The target is an HTH-like domain-containing protein from Bacillota, and the sequence used here may be a single domain of it. Its binding site combines a helical surface, where basic side chains lie alongside hydrophobic ones, with a short loop that follows another helix.

The target sequence is: MLKKTRRDRKEAVLSQIQNETNYLAIQETHDETGCPISELCVFAGIPRSSYYKWLNRKESKNELFNGQLLPLIKEAYEEKNGILGYRQMTIKLNRENAFHVNQKRIYRLMQILGLTI

The binder is an antibody Fv, whose heavy and light chains start as: VH: EVQLVESGGGLVQPGRSLRLSCTASGFTFSKFWMSWVRQAPGKGLEWVAEIRSKPNSYHTEYAESVKGRFTISRDDSKSIVYLQMNSLRTEDTALYYCTRTLTFLQLMPPPSPDYKDVWGKGTTVTVSS VL: DIQMTQSPSSVSASVGDRVTITCRASQSISYYLNWYQQKPGKAPKLLIYAADDLESGVPSRFSGSGSGTDFTLTISSLQPEDFASYFCQQFYSAPYTFGGGTKVEME

Here is the predicted structure of the unmutated complex.
């Protein structure tokens, strides 16, 4: 039973990739296990170039999302006369708006805006 | 139990007015942008108007076909969005849906269950001589 | 205003067929496009948001692709419940216009 745990786990994870959205499953498996993207692509029968094309598209959407958050952060910061830290900013934005953003994203965006010290 | 219930439709002569109401329940209404979408009998969907939330200064937008005649408003304390329709025309005849607007920000990080697409059943407006 | 040109206006298909519906914007709308399904007598239902992301509970036979001006909704293997009308809508800028719709009918 224990002798098969690593191989059985890898096979179960890779089978899950085949049963779900392939690109997202590849990314999540890489992030969770450290398995190389190239090996995951070969297993899934997906060209490595196709995976990276999808990844660049996902990052483009992430950049659009961030771009829509920046004005909200800037406006909230000015409303509070520059007294909000990133934790309080995150709480304020999530409380006042119909979305949920994590502190790590808010911290990074406030750094980009030059609002953290 | 997220719900949107429209009311106030009916039969009216051209040039007259109607006020539609949409009552929301099961969610924090004040956080969301609200919209009206209409569908003429046997036709496609037409976006009509939107009203944004308080953090967006209750900003409103209108389709060109209704601008100047229709006014969208909201009462966050009652969880109601309104559509005041003045100077009605026969081409305004449609089923009017109330909908909770989802923006790119609500959809792109893994959305909370609270941010699902929601439409009412609609209320019928007939403008006829 | 951004015009959304949807084609075809109707398609006759059988269960198991692959169905493809296209939507073209008169200017770039990036990924700001939703796809809706509407059955007779019912309100529209969101299927795909942001061009290619499936709404919760939507079957994986539905997929979306595209960005900029050209967008596609694909049903990989049509099921009996998929006979309905389909609409794209841009939400890049107001007025948030819909495409003219595509009616998918049983052959």
């Amino acid at each position: 039973m224990l002798k098969k745990t690593r191989r059985d786990r890898k096979e179960a994870v890779l089978s899950q990739i085949q049963n779900e959205t392939n690109y997202l499953a590849i990314q999540e498996t890489h992030d969770e296990t450290g398995c190389p993207i190239s090996e995951l692509c070969v297993f899934a029968g997906i060209p490595r170039s196709s995976y990276y094309k999808w990844l660049n598209r996902k990052e483009s959407k992430n950049e659009l999302f961030n771009g829509q958050l920046l004005p909200l952060i800037k406006e909230a910061y000015e409303e509070k006369n520059g007294i909000l830290g990133y934790r309080q900013m995150t709480i304020k934005l999530n409380r006042e708006n119909a979305f949920h953003v994590n502190q790590k994203r808010i911290y990074r965006l406030m750094q980009i805006l030059g609002l953290t010290i | 139990e997220v719900q949107l219930v429209e009311s106030g439709g009916g039969l009216v002569q051209p040039g007259r007015s109607l006020r539609l109401s949409c009552t929301a329940s099961g969610f924090t209404f004040s956080k969301f942008w609200m919209s009206w979408v209409r569908q003429a009998p046997g036709k496609g969907l037409e976006w009509v108007a939107e009203i944004r939330s308080k953090p967006n200064s209750y900003h409103t937008e209108y389709a060109e076909s209704v601008k100047g005649r229709f006014t969208i408003s909201r009462d966050d304390s009652k969880s109601i969005v309104y559509l005041q329709m003045n100077s009605l025309r026969t081409e305004d005849t449609a089923l009017y849906y109330c909908t909770r607007t989802l923006t790119f920000l609500q959809l792109m990080p893994p959305p909370s269950p609270d941010y699902k697409d929601v439409w009412g059943k609609g209320t019928t407006v007939t403008v006829s001589s | 205003d951004i015009q959304m040109t949807q084609s075809p206006s109707s398609v006759s298909a059988s269960v198991g067929d692959r169905v493809t519906i296209t939507c073209r914007a008169s200017q770039s709308i990036s990924y700001y496009l939703n796809w809706y399904q509407q059955k007779p007598g019912k309100a529209p239902k969101l299927l795909i948001y942001a061009a290619d992301d499936l709404e919760s509970g939507v079957p994986s036979r539905f997929s979306g692709s595209g960005s900029g001006t050209d967008f596609t909704l694909t049903i990989s293997s049509l099921q009996p419940e998929d006979f309905a009308s389909y609409f794209c809508q841009q939400f890049y800028s107001a007025p948030y216009t819909f495409g003219g719709g595509t009616k998918v009918e049983m052959e």

Residues are numbered sequentially along each chain, without a standard antibody scheme. All structures and outcomes described here are computed rather than measured, so real binding may behave differently.

In the starting design, Phe104 and Leu105 of heavy CDR3 lie against the target helix around Phe65 and Gln68, while heavy Gln106 and Tyr115 reach the target loop at Ala98 and Phe99. The light chain covers target Arg57, Lys61 and Leu64 with tyrosines and aspartates. Each variant is made from, and compared with, the best design so far, called the incumbent.

With tyrosine in place of heavy Phe32, predicted binding is essentially unchanged. This CDR1 residue rests against target Ala98 with either ring. The added hydroxyl finds no hydrogen-bond partner on the target, which may explain why it brings nothing, and the starting design remains the incumbent.

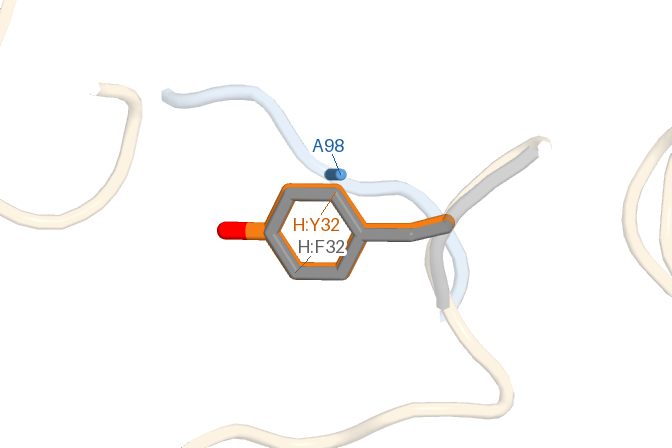
Tyrosine in place of heavy Phe32 is shown beside target Ala98, with the old side chain in gray, the new one in orange and the target in blue. Throughout, dashed lines are the polar contacts of just the one model drawn; some don't hold up in repeat predictions, and the text doesn't count them.

Glycine in place of light Asp52 is predicted to weaken binding. The aspartate, in CDR2, forms salt bridges with target Arg57 and Lys61, which sit about one helical turn apart. Glycine removes the charge and makes the backbone more flexible, and the variant cannot be placed reliably on the target. Loss of the charge pairing is the simplest explanation, and the aspartate stays.

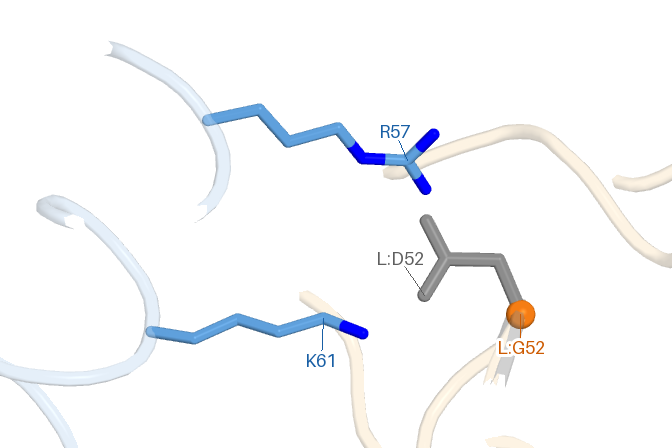
The variant with glycine in place of light Asp52 is laid onto the earlier design's pose, with target Arg57 and Lys61 drawn.

A variant with tryptophan in place of light Tyr32 comes out behind in the prediction. In the incumbent, this CDR1 tyrosine touches target Leu64 and hydrogen-bonds to target Gln68. Tryptophan is bulkier and lacks the hydroxyl, so it may be unable to fill both roles, although its modelled position is too uncertain to show this. The substitution is dropped.

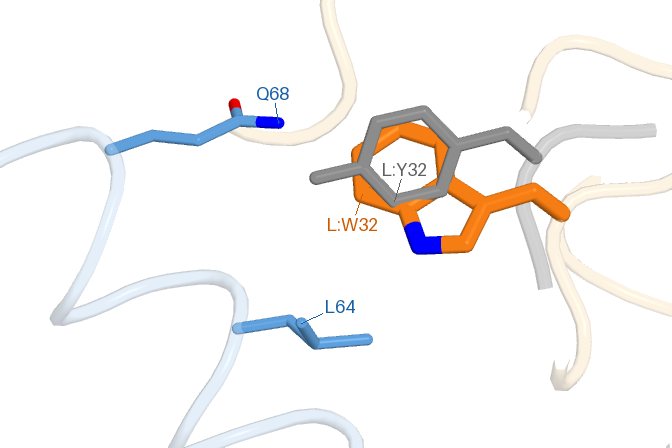
Tryptophan in place of light Tyr32 is shown with target Leu64 and Gln68.

Leucine in place of heavy Phe32 leaves computed binding about level. The smaller side chain only grazes target Ala98, and heavy Gln106 loses its hydrogen bond to the backbone of that alanine. Together with the tyrosine result, this suggests that the interface depends little on the exact side chain at heavy position 32. Phenylalanine is retained.

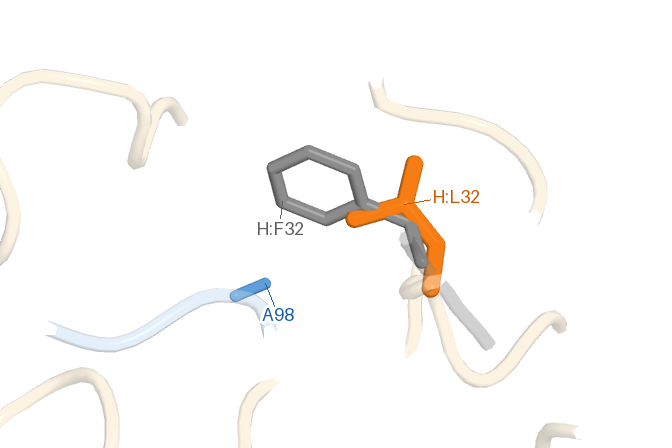
Leucine in place of heavy Phe32 is shown next to target Ala98.

With asparagine in place of light Asp53, computed binding goes down. This CDR2 aspartate makes a salt bridge with target Lys61, whereas the variant has no well-defined binding arrangement. Asparagine has nearly the same size and shape but is neutral, so the comparison points to the negative charge as the useful feature. The incumbent stands.

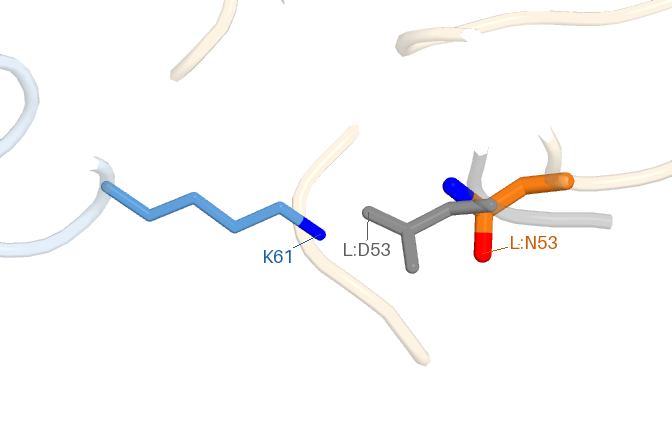
Asparagine in place of light Asp53 is shown with target Lys61.

Glutamate in place of heavy Gln106 is predicted to strengthen binding. The glutamine, in CDR3, lies against target Ala98 and hydrogen-bonds to its backbone. Glutamate gives up that bond but contacts both Ala98 and Phe99 of the target, while heavy Tyr115 loses its contacts with the same pair, including a hydrogen bond. The antibody loop may be settling differently against the target loop, but no salt bridge appears, and the contacts do not clearly explain the gain. This variant becomes the incumbent.

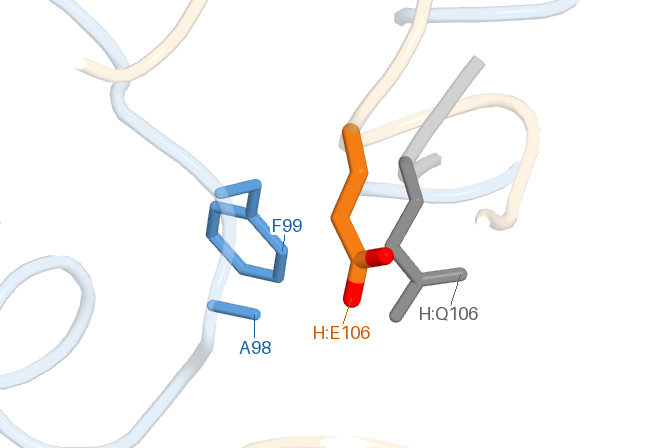
Glutamate in place of heavy Gln106 is shown with target Ala98 and Phe99.

With tryptophan in place of light Asp53, predicted binding is much weaker. The side chain can no longer form a salt bridge with target Lys61, and no dependable placement emerges. As with asparagine, the charge is gone, and the large ring may add the difficulty of fitting into a polar patch. Aspartate is kept.

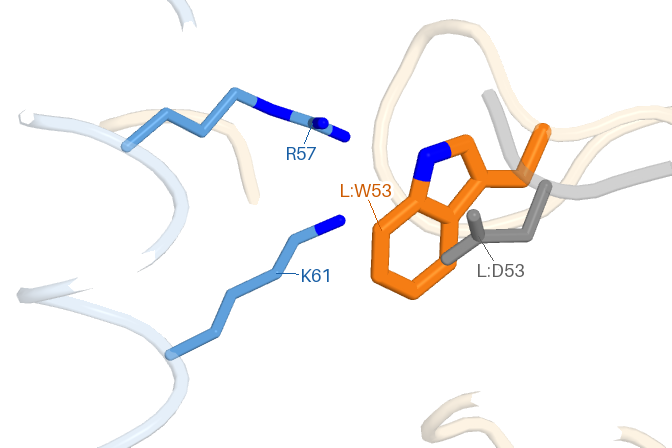
Tryptophan in place of light Asp53 is shown with target Arg57 and Lys61.

Arginine in place of heavy Phe104 comes out behind in the prediction. The incumbent's CDR3 phenylalanine spreads across target Lys61, Leu64, Phe65 and Gln68, which form one face of a helix. The variant's geometry is uncertain, but a flexible, positively charged side chain is plausibly a poor substitute for a flat nonpolar ring, particularly beside a lysine. It is not carried forward.

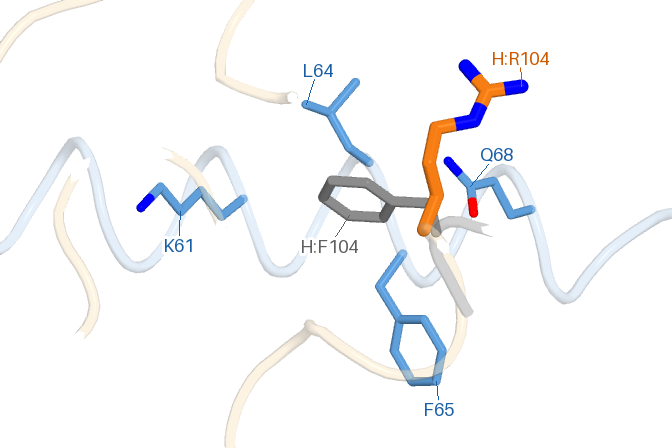
Arginine in place of heavy Phe104 is shown with target Lys61, Leu64, Phe65 and Gln68.

With asparagine in place of heavy Pro109, computed binding goes up. The proline, also in CDR3, makes only glancing contact with target Phe65. Asparagine sits against that ring, and its backbone hydrogen-bonds to the backbone of target His100. Proline has no amide hydrogen and restricts the chain, so replacing it may free the loop to make this pairing. Nearby, heavy Pro111 comes to touch target Ala98, and heavy Glu106 loses contact with target Phe99. The new incumbent carries both heavy Glu106 and Asn109.

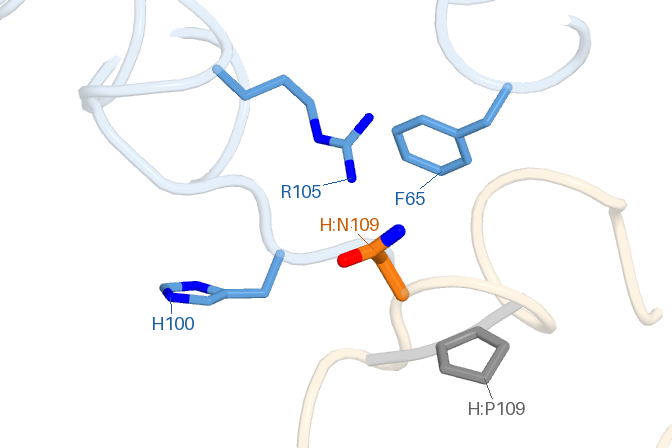
Asparagine in place of heavy Pro109 is shown with target Phe65, His100 and Arg105.

Tyrosine in place of heavy Phe104 is predicted to weaken binding. Of the phenylalanine's broad packing, only that against target Leu64 survives, though the tyrosine's backbone hydrogen-bonds to target Gln68. Light Tyr32 loses its own bond to that glutamine. Heavy Pro55, Asn56 and Leu105 gain contacts with target Asn97, Leu72 and Leu69, respectively, without making up the difference. The extra hydroxyl seems to shift the fit along the helix, and the incumbent is unchanged.

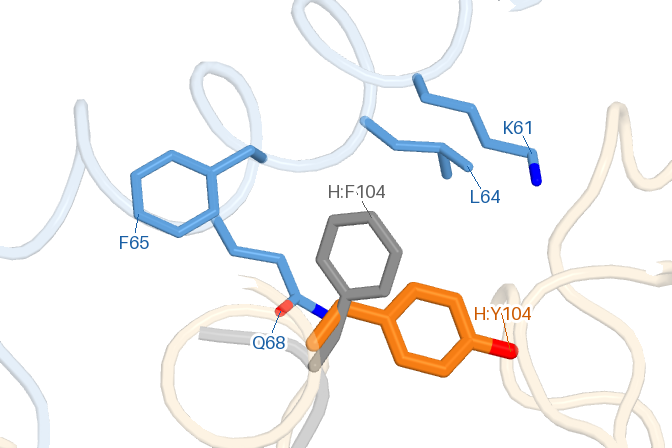
Tyrosine in place of heavy Phe104 is shown with target Lys61, Leu64, Phe65 and Gln68.

A variant with isoleucine in place of heavy Phe104 comes out far behind in the prediction. Isoleucine reaches only Gln68 on the target. Heavy Leu105 and light Tyr32 gain packing against target Leu69 and Leu64, respectively, while light Asp52 loses it against target Arg57. Hydrophobicity alone appears insufficient, since a short, branched side chain covers less of the helix than the ring does. The substitution is discarded.

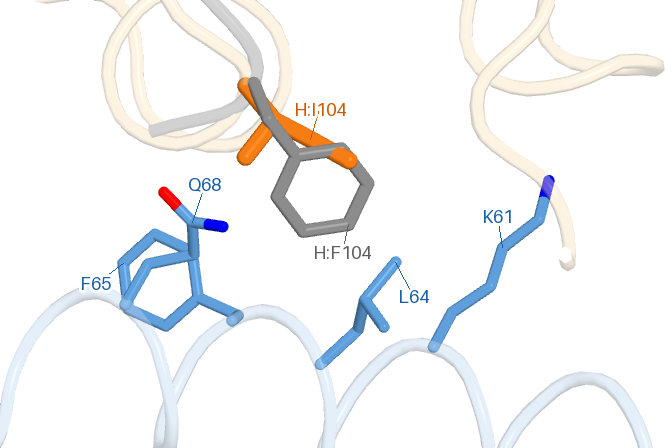
Isoleucine in place of heavy Phe104 is shown with target Lys61, Leu64, Phe65 and Gln68.

With tyrosine in place of heavy Leu105, computed binding goes down sharply. This CDR3 leucine nestles among target Phe65, Gln68 and Phe99, linking the helix and loop portions of the site. A longer, rigid side chain with a polar tip may not fit there, although the variant's structure is too uncertain to confirm a clash. Leucine stays.

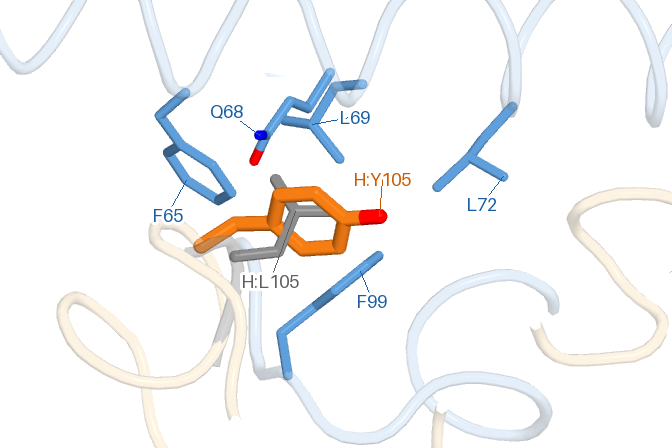
Tyrosine in place of heavy Leu105 is shown with target Phe65, Gln68, Leu69, Leu72 and Phe99.

With histidine in place of heavy Phe104, predicted binding is weaker. Where phenylalanine spans the helix face, histidine holds no consistent contact with the target. Its ring is flat but smaller and more polar. Taken with arginine, tyrosine and isoleucine, it suggests that this position needs size, flatness and nonpolar character together, and phenylalanine is again retained.

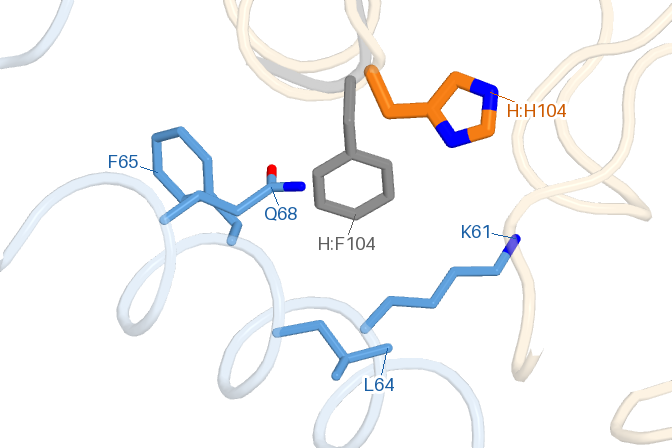
Histidine in place of heavy Phe104 is shown with target Lys61, Leu64, Phe65 and Gln68.

Lysine in place of heavy Pro111 comes out ahead in the prediction. This CDR3 proline touches only target Ala98. Lysine lies along target Ala98 and Phe99, pairs its backbone with that of the alanine, and hydrogen-bonds to the backbone of target Asn94. The gain may reflect both the freed backbone amide and an amino group suited to the carbonyls exposed at a helix end. Heavy Glu106 also regains target Phe99, heavy Asn109 adds a hydrogen bond to the backbone of target His100, and light Tyr32 gains packing against target Leu64, while light Asp52 loses packing against target Arg57. The substitution is kept.

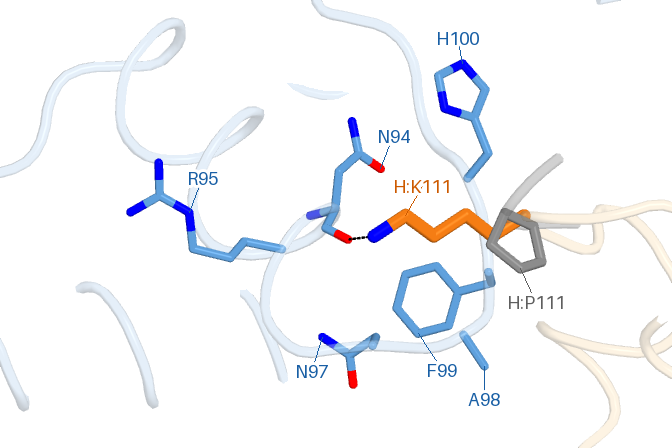
Lysine in place of heavy Pro111 is shown with target Asn94, Arg95, Asn97, Ala98, Phe99 and His100.

The best design overall therefore has glutamate in place of Gln106, asparagine in place of Pro109 and lysine in place of Pro111, all in heavy CDR3. Its predicted binding is much stronger than that of the starting design, although confidence in the modelled interface is moderate.

Its sequences are: VH: EVQLVESGGGLVQPGRSLRLSCTASGFTFSKFWMSWVRQAPGKGLEWVAEIRSKPNSYHTEYAESVKGRFTISRDDSKSIVYLQMNSLRTEDTALYYCTRTLTFLELMNPKSPDYKDVWGKGTTVTVSS VL: DIQMTQSPSSVSASVGDRVTITCRASQSISYYLNWYQQKPGKAPKLLIYAADDLESGVPSRFSGSGSGTDFTLTISSLQPEDFASYFCQQFYSAPYTFGGGTKVEME

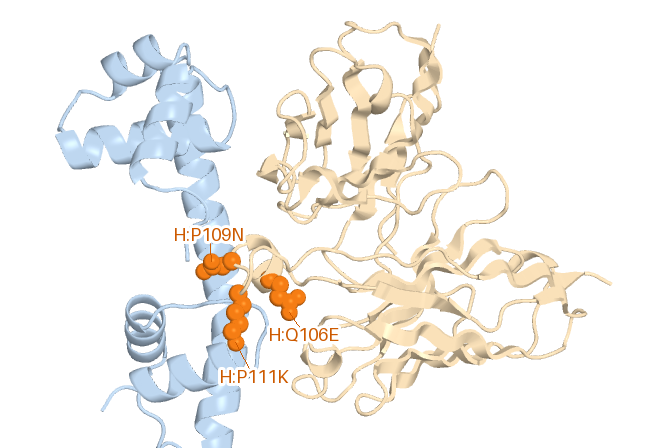
The whole final complex is shown with the target in pale blue, the binder in pale orange and the side chains that differ from the start as orange spheres.

Against the target helix, the predictions favor a binder that matches both charge and shape. Light positions 52 and 53 call for aspartates facing the basic patch of target Arg57 and Lys61, even though light Asp53 ends up near the like-charged target Glu20. The adjoining surface favors phenylalanine at heavy 104, leucine at heavy 105 and tyrosine at light 32. The changes to avoid are removing either negative charge, putting a more polar or branched side chain at heavy 104, and adding bulk at heavy 105 or light 32. Heavy position 32 tolerates both alternatives tried.

Against the target loop, the predictions favor glutamate at heavy 106, with asparagine at heavy 109 and lysine at heavy 111 in preference to prolines. The likely principle is a heavy CDR3 that lays its side chains over target Phe65, Ala98 and Phe99 while remaining free to hydrogen-bond to the target backbone at Asn94, Ala98 and His100.